Biochemist: What is the target, and where does the binder sit on it?

Structural biologist: It is the TATA-binding protein-associated phosphoprotein from Entamoeba, or possibly one domain of it. The site is mostly helical, bordered by strands and loops, with hydrophobic side chains surrounded by charged and polar ones. Every structure and outcome here is computed rather than measured.

Biochemist: The target sequence is: MASSYSPRSQFEKTRNYMACQQAILIGLLNEEFKVTIQKPVKKASVTQQYLNIRLIQRKNDVIEIDHFVEERCAERKEHDINSGVSISAAKQRVGKNKITELNLLLIDILNMLGYTFTTTTSEGKNGAMKNESIKSVYRNGKYLCGKEGIVNIGKKINKYLCELIEKNNEITIDYNDISLREYINSLVSL

The starting design, a minibinder of 84 residues, is: SEEEKEDRKAIVKNLASYVENGRDELFGVDSSGNRRYLRRLSPSQRKLMKFIIETALERAGPEALEEAEGKKVKEQAEMLLEYL

This is the structural model for those sequences.
């Protein structure tokens, strides 16, 4: 299709995929965690909205996702500057590194819950971290979904999450939300 | 429970990899990997790593952790936890 050739179209396609991927990861996390999400500060022009994950909770444990990611990105920025990278270039890397650091964190957590992932790796622009997009998801060693499932079910989850936070800047989704469970379970039938 | 046994083995494998990366971060060993550029862990990063390791040990369970491969991983994880 002709629209897939432009850099702008590719950028939008990547952003939509990242939002769908995030939605899937939130749905998987919600099996064991309350998940607190926030509206993005600036609404994107694309159909799916990449949300802010503030924290997750399990029993008495609170994991401040946003704080952890910000700290990791700040440390990497400082390392870049100390290694001779210009301040301008180091600042440009932060936004892209933030998404990669979040993905790595969520994958690490989900790995310990019995999920495994295969990824497609691409070089980060201007020295940013290598980007790893999820290609397939395995639950307890068994295939759960691939890219088609991530897009198809991820967009449904994203829409649901966006509706939940429509009237509030932040919402906490309790354990095993019925809708999220139904969406995730529908991956098996694809 | 063959399926449950395979689930626990997968967790032990993931924990082994996670602990190896955590030792690199704590000891500041540089490498070409994204996760190996960090030299020191903040208190919040230590708390998160501890949470992940403890969760994996709980989910793996004693049977998988007493087998030869799991025993080694458990020892490495517990040593790291003491450092955290």

How do they meet?

Structural biologist: Through the binder's first two helices and the stretch between them. On helix 1, Leu15 and Tyr18 rest against target Met112. Helix 2 lays Leu48, Phe51 and Ile52 across a surface that includes target Phe33, Ile63, Phe68 and Ile109, with polar contacts at either end. Each step changes the parent sequence, meaning the best design so far, and is compared with it.

Biochemist: The first change is R59V, in helix 2. How does it fare?

Structural biologist: It scores about level with the parent sequence, which stays in place. Binder Arg59 forms a salt bridge with target Glu32, lies against target Leu113 and hydrogen-bonds to its backbone, but also sits near the like charge of target Arg58. Valine only grazes Arg58 and Leu113, while binder Phe51 and Thr55 settle against that arginine. Those contacts and the relief of repulsion may offset the lost bonds.

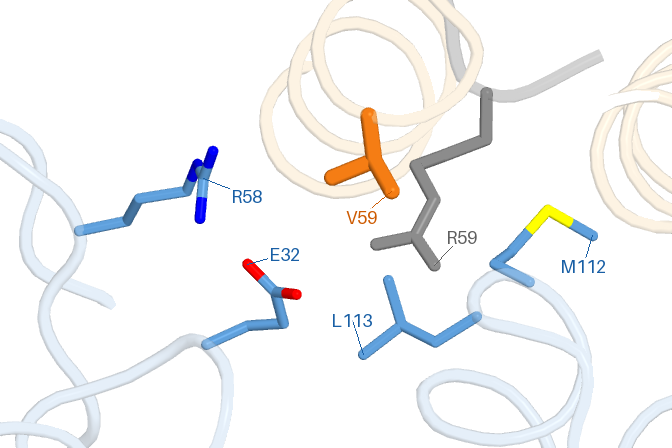
R59V beside target Glu32, Arg58, Met112 and Leu113, with the old side chain in gray, the new one in orange and target residues in blue. Here and below, any dashes link polar atoms that lie close in one sampled model; the text follows the consensus of the predictions, so the two can differ.

Biochemist: What about Q45H, toward the other end of that helix?

Structural biologist: The change is computed to be neutral and is not kept. Binder Gln45 leans on target Phe68 and hydrogen-bonds to target Glu75. Histidine keeps the Phe68 contact and trades the hydrogen bond for contact with target Arg72, apparently an even exchange.

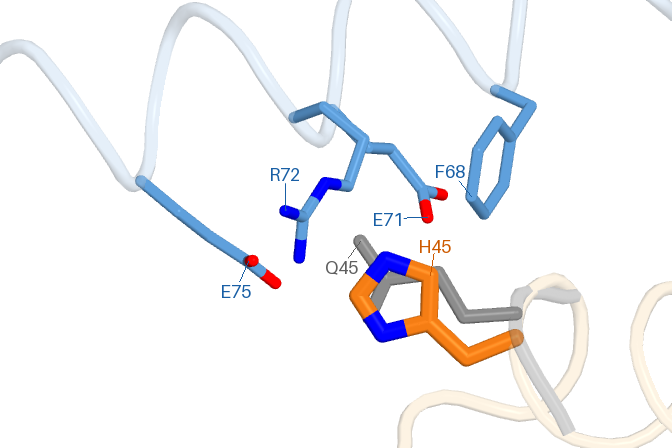
Q45H with target Phe68, Glu71, Arg72 and Glu75.

Biochemist: And K47R, also in helix 2?

Structural biologist: The modelled interface neither improves nor deteriorates, so lysine stays. Binder Lys47 just brushes target Val62, whereas arginine donates a hydrogen bond to that strand residue's backbone. Such a bond competes with water, which may be why it brings no clear gain.

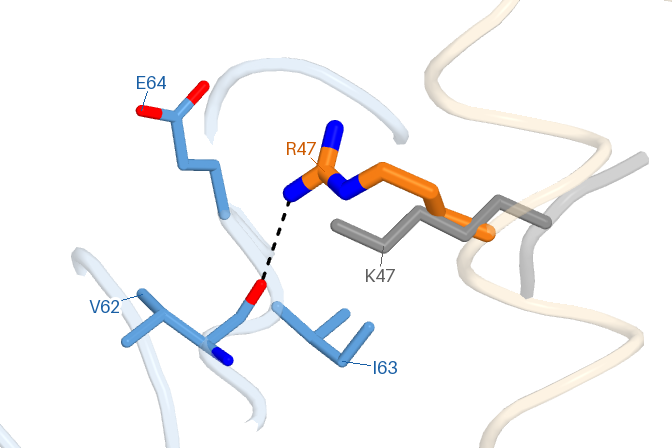
K47R near target Val62, Ile63 and Glu64.

Biochemist: E25Q removes a charge from helix 1. What follows?

Structural biologist: It performs like the parent sequence in silico and is set aside. Binder Glu25 has only a glancing contact with target Arg72, and glutamine finds no lasting partner. The opposite charges seem too loosely paired here to matter much.

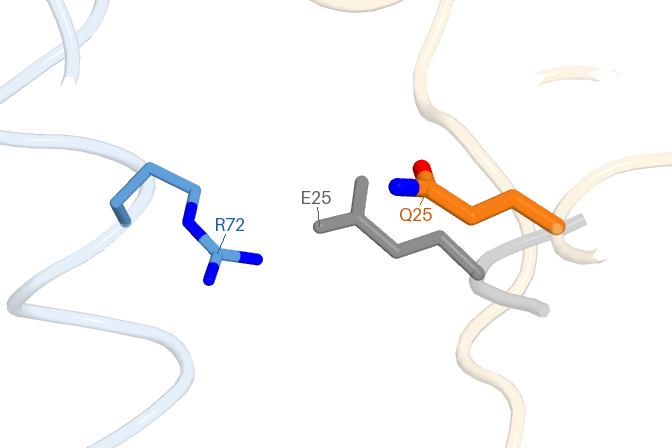
E25Q with target Arg72.

Biochemist: What does F51Q do in the middle of helix 2?

Structural biologist: It scores much the same, and the parent sequence stands. The ring of binder Phe51 lies against target Phe33, Asp61 and Ile63. Glutamine retains the Ile63 contact and hydrogen-bonds to the backbone of target Val62, while binder Asp7 gains a salt bridge with target Arg139. The new polar contacts may make up for the missing ring.

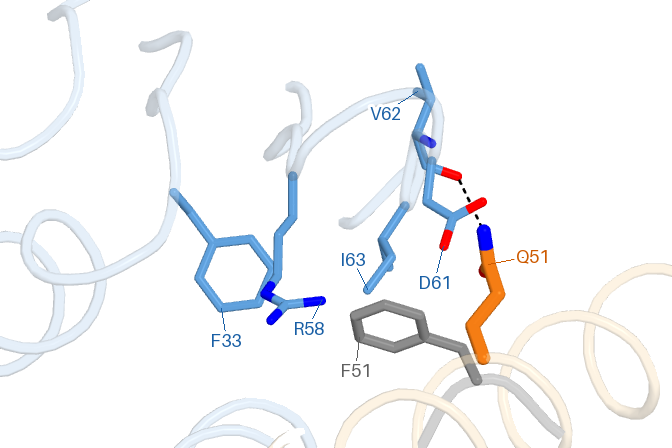
F51Q among target Phe33, Arg58, Asp61, Val62 and Ile63.

Biochemist: How about I52V, next door?

Structural biologist: It underperforms in silico and is dropped. Binder Ile52 reaches target Ile109 and Met112, but valine, a carbon smaller, reaches only Met112. Binder Lys47 and Thr55 pick up contacts without making good the loss. The likely cost is poorer coverage of this hydrophobic part of the target helix.

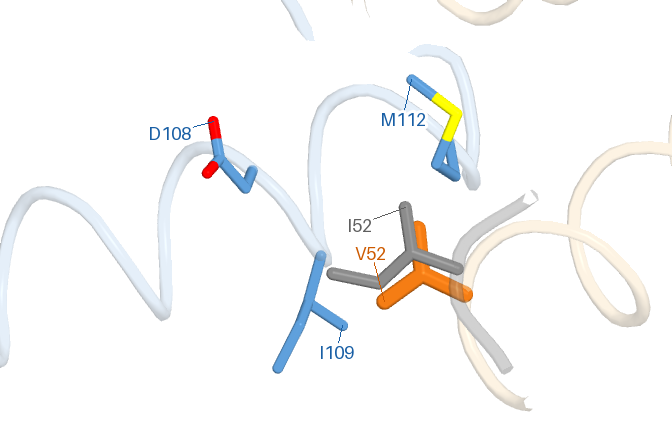
I52V facing target Asp108, Ile109 and Met112.

Biochemist: What happens with E3V, near the binder's amino terminus?

Structural biologist: The modelled interface is essentially unchanged, and the parent sequence remains. Neither glutamate nor valine holds a contact with the target from this end of helix 1, so there is probably little to gain or lose.

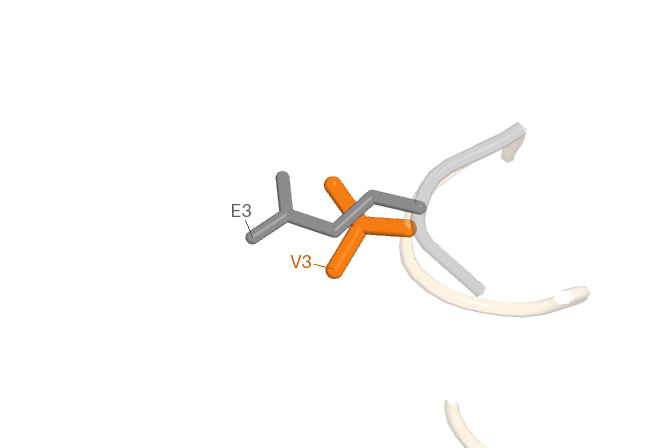
E3V, with the old binder laid onto the new pose and no target residue close enough to draw.

Biochemist: Back in helix 2, how does F51R do?

Structural biologist: It scores far below the parent sequence and is discarded. Where phenylalanine contacts target Phe33, Asp61 and Ile63, the arginine variant cannot be placed reliably on the target, so it has no contacts to interpret. Since glutamine is tolerated, losing the ring is not a sufficient explanation. A long, positive side chain may be hard to fit beside hydrophobic residues and target Arg58.

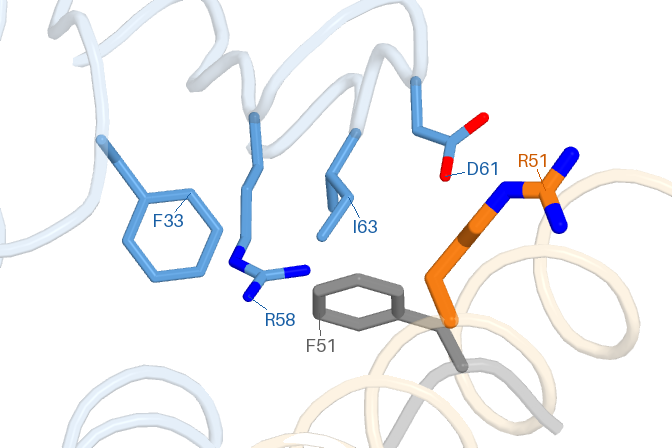
F51R with target Phe33, Arg58, Asp61 and Ile63.

Biochemist: And I52K, at the neighboring position?

Structural biologist: That change is computed to be about neutral, so isoleucine stays. Lysine preserves the contacts with target Ile109 and Met112 and adds a salt bridge to target Asp108. Its long hydrocarbon stem plausibly supplies the reach that valine lacks. Meanwhile, binder Tyr18 loses touch with Asp108 and binder Gln45 loses its hydrogen bond to target Glu75, which may cancel any benefit.

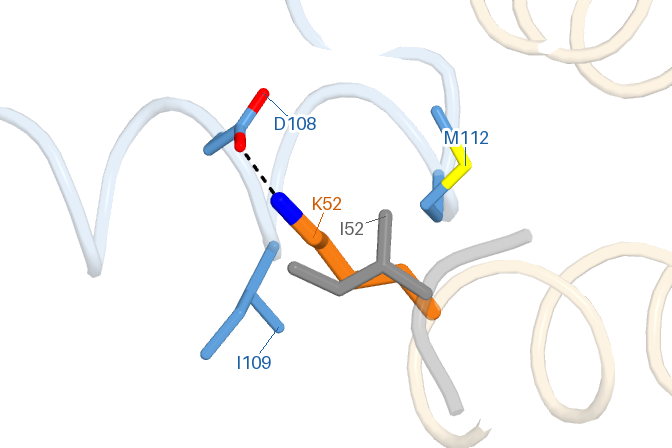
I52K alongside target Asp108, Ile109 and Met112.

Biochemist: N14W puts a large ring on helix 1. What is the result?

Structural biologist: It roughly ties with the parent sequence and is not carried forward. Binder Asn14 touches target Asn111 and hydrogen-bonds to its backbone. Tryptophan gives up that bond and spreads over target Asn111 and Met112. The binder shifts, separating its Tyr18 from target Asp108 and its Ile52 from target Ile109, so the added bulk seems mainly to redistribute contact.

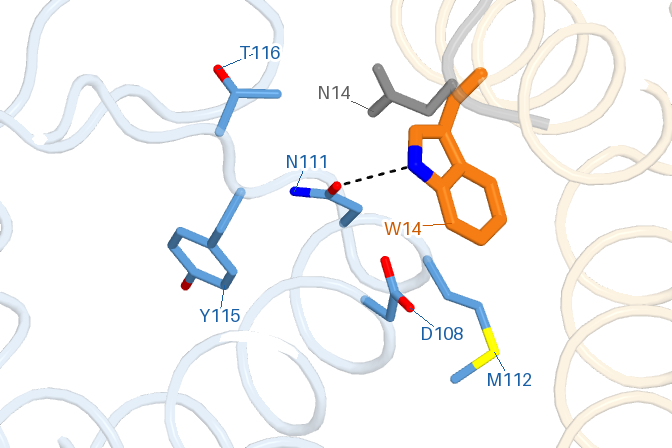
N14W with target Asp108, Asn111, Met112, Tyr115 and Thr116.

Biochemist: What about D7T, earlier in that helix?

Structural biologist: The modelled interface improves, and this design becomes the parent sequence. Binder Asp7 simply rests against Asn140, in a target loop. Threonine keeps that contact and adds a hydrogen bond to it. A hydroxyl can both donate and accept hydrogen bonds and sheds water more easily than a carboxylate, which may suit this edge of the site.

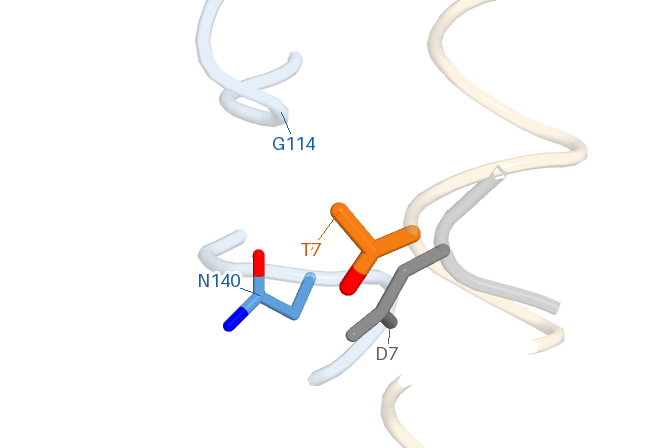
D7T near target Gly114 and Asn140.

Biochemist: With Thr7 in place, what does S17K do?

Structural biologist: It outperforms the parent sequence in silico by a wide margin and is carried forward with D7T. Yet neither serine nor lysine at this helix 1 position makes a persistent contact with the target. The adjacent binder Tyr18 gains contact with target Met112, but that hardly explains so large an effect. Lysine favors helices more than serine does, so an indirect effect on helix 1 is possible.

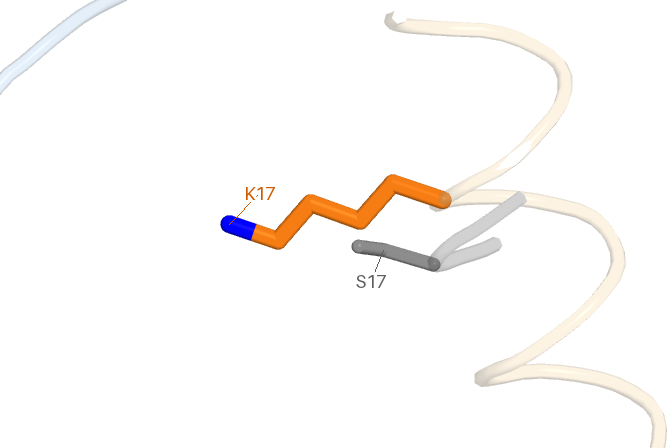
S17K, with no target residue near enough to be shown.

Biochemist: How does L15V fare, on the same helix?

Structural biologist: The modelled interface deteriorates sharply, and leucine is retained. Both side chains touch target Met112, so that contact alone does not account for the result. Farther off, a salt bridge that the parent sequence makes between binder Glu6 and target Lys142 disappears. Valine is shorter and branches next to the backbone, which might alter how helix 1 sits.

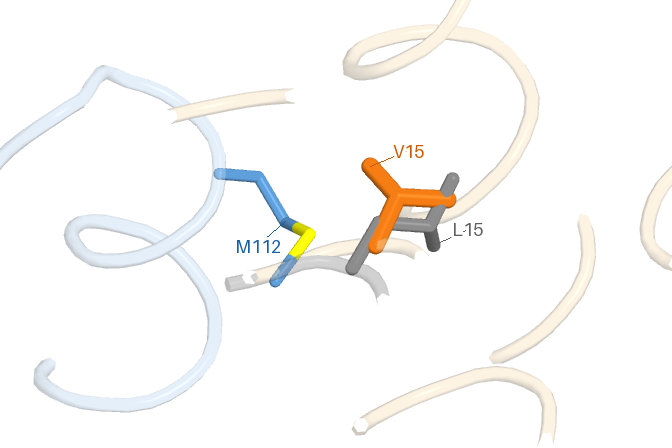
L15V beside target Met112.

Biochemist: E58K reverses a charge on helix 2. What comes of it?

Structural biologist: It is computed to be unfavorable and is left behind. In the parent sequence, binder Glu58 forms salt bridges with target Arg58 and Lys59. Lysine loses them and brings its own positive charge near Lys59, which probably explains the decline. The link from binder Glu6 to target Lys142 also goes, and a new salt bridge from binder Glu25 to target Arg72 does not compensate.

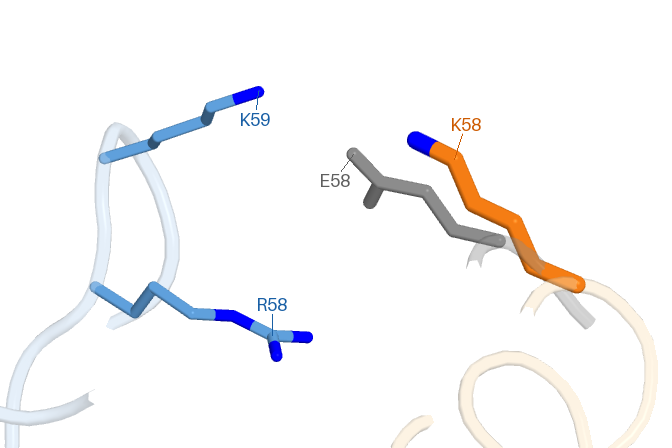
E58K opposite target Arg58 and Lys59.

Biochemist: And L15E, back on helix 1?

Structural biologist: This step scores far below the parent sequence, so leucine stays again. Glutamate loses the contact with target Met112 and finds no stable replacement, and binder Glu6 again parts from target Lys142. A carboxylate is a poor partner for methionine. Together with the valine result, this suggests that the position needs both leucine's hydrophobicity and its shape.

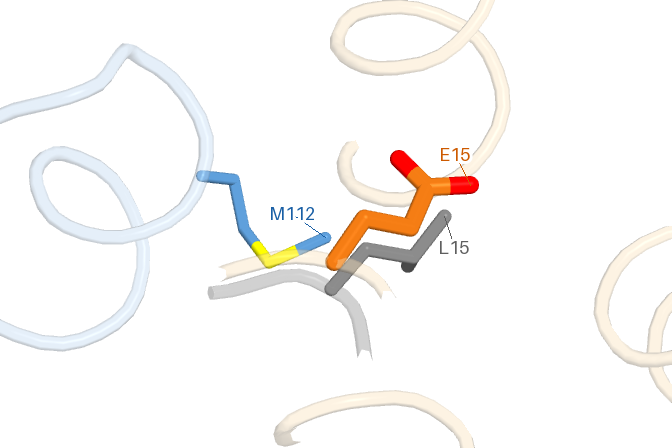
L15E with target Met112.

Biochemist: What does L48V do in helix 2?

Structural biologist: It scores above the parent sequence and replaces it. In the parent sequence, binder Leu48 lies against target Phe68 and Leu105, whereas valine contacts target Ile63 and Phe68. Binder Thr55 also comes up against target Phe33, although binder Ser44 loses its hydrogen bond to target Glu71 and binder Lys47 leaves Ile63. The smaller side chain may let helix 2 settle more comfortably on the hydrophobic surface.

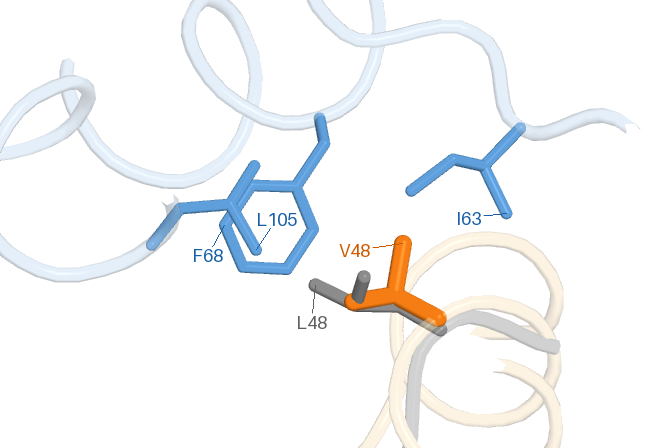
L48V among target Ile63, Phe68 and Leu105.

Biochemist: Which design is best overall?

Structural biologist: The one carrying D7T+S17K+L48V. It scores far above the starting design, and its interface is predicted with confidence. Its sequence is: SEEEKETRKAIVKNLAKYVENGRDELFGVDSSGNRRYLRRLSPSQRKVMKFIIETALERAGPEALEEAEGKKVKEQAEMLLEYL

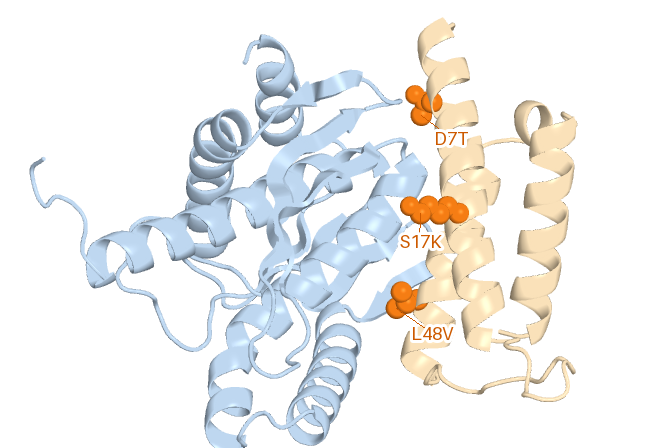
The whole final complex, with the target in pale blue, the binder in pale orange and the side chains of D7T+S17K+L48V as orange spheres.

Biochemist: So what does this target want from a binder?

Structural biologist: The predictions favor two helices covering a hydrophobic center. Target Met112 is surrounded by binder Ile11, Leu15, Tyr18, Ile52 and Ala56. Binder position 15 does best with leucine, and position 52 with a side chain long enough to reach target Ile109, as isoleucine and lysine both are. A compact valine is favored at binder position 48, against target Ile63 and Phe68. Binder Phe51 covers the adjoining patch around target Phe33, though glutamine is tolerated there.

Around that center, the predictions favor threonine at binder position 7, bonded to target Asn140, and an acidic side chain at binder position 58, facing target Arg58 and Lys59. Lysine at binder position 17 is strongly favored, for reasons the contacts leave open. The best model also pairs binder Glu6, Gln45 and Arg59 with target Lys142, Glu75 and Glu32, respectively, although an extra polar bond is no guarantee of a better predicted result. The binder changes to avoid, on these predictions, are valine or glutamate at 15, arginine at 51, valine at 52 and lysine at 58.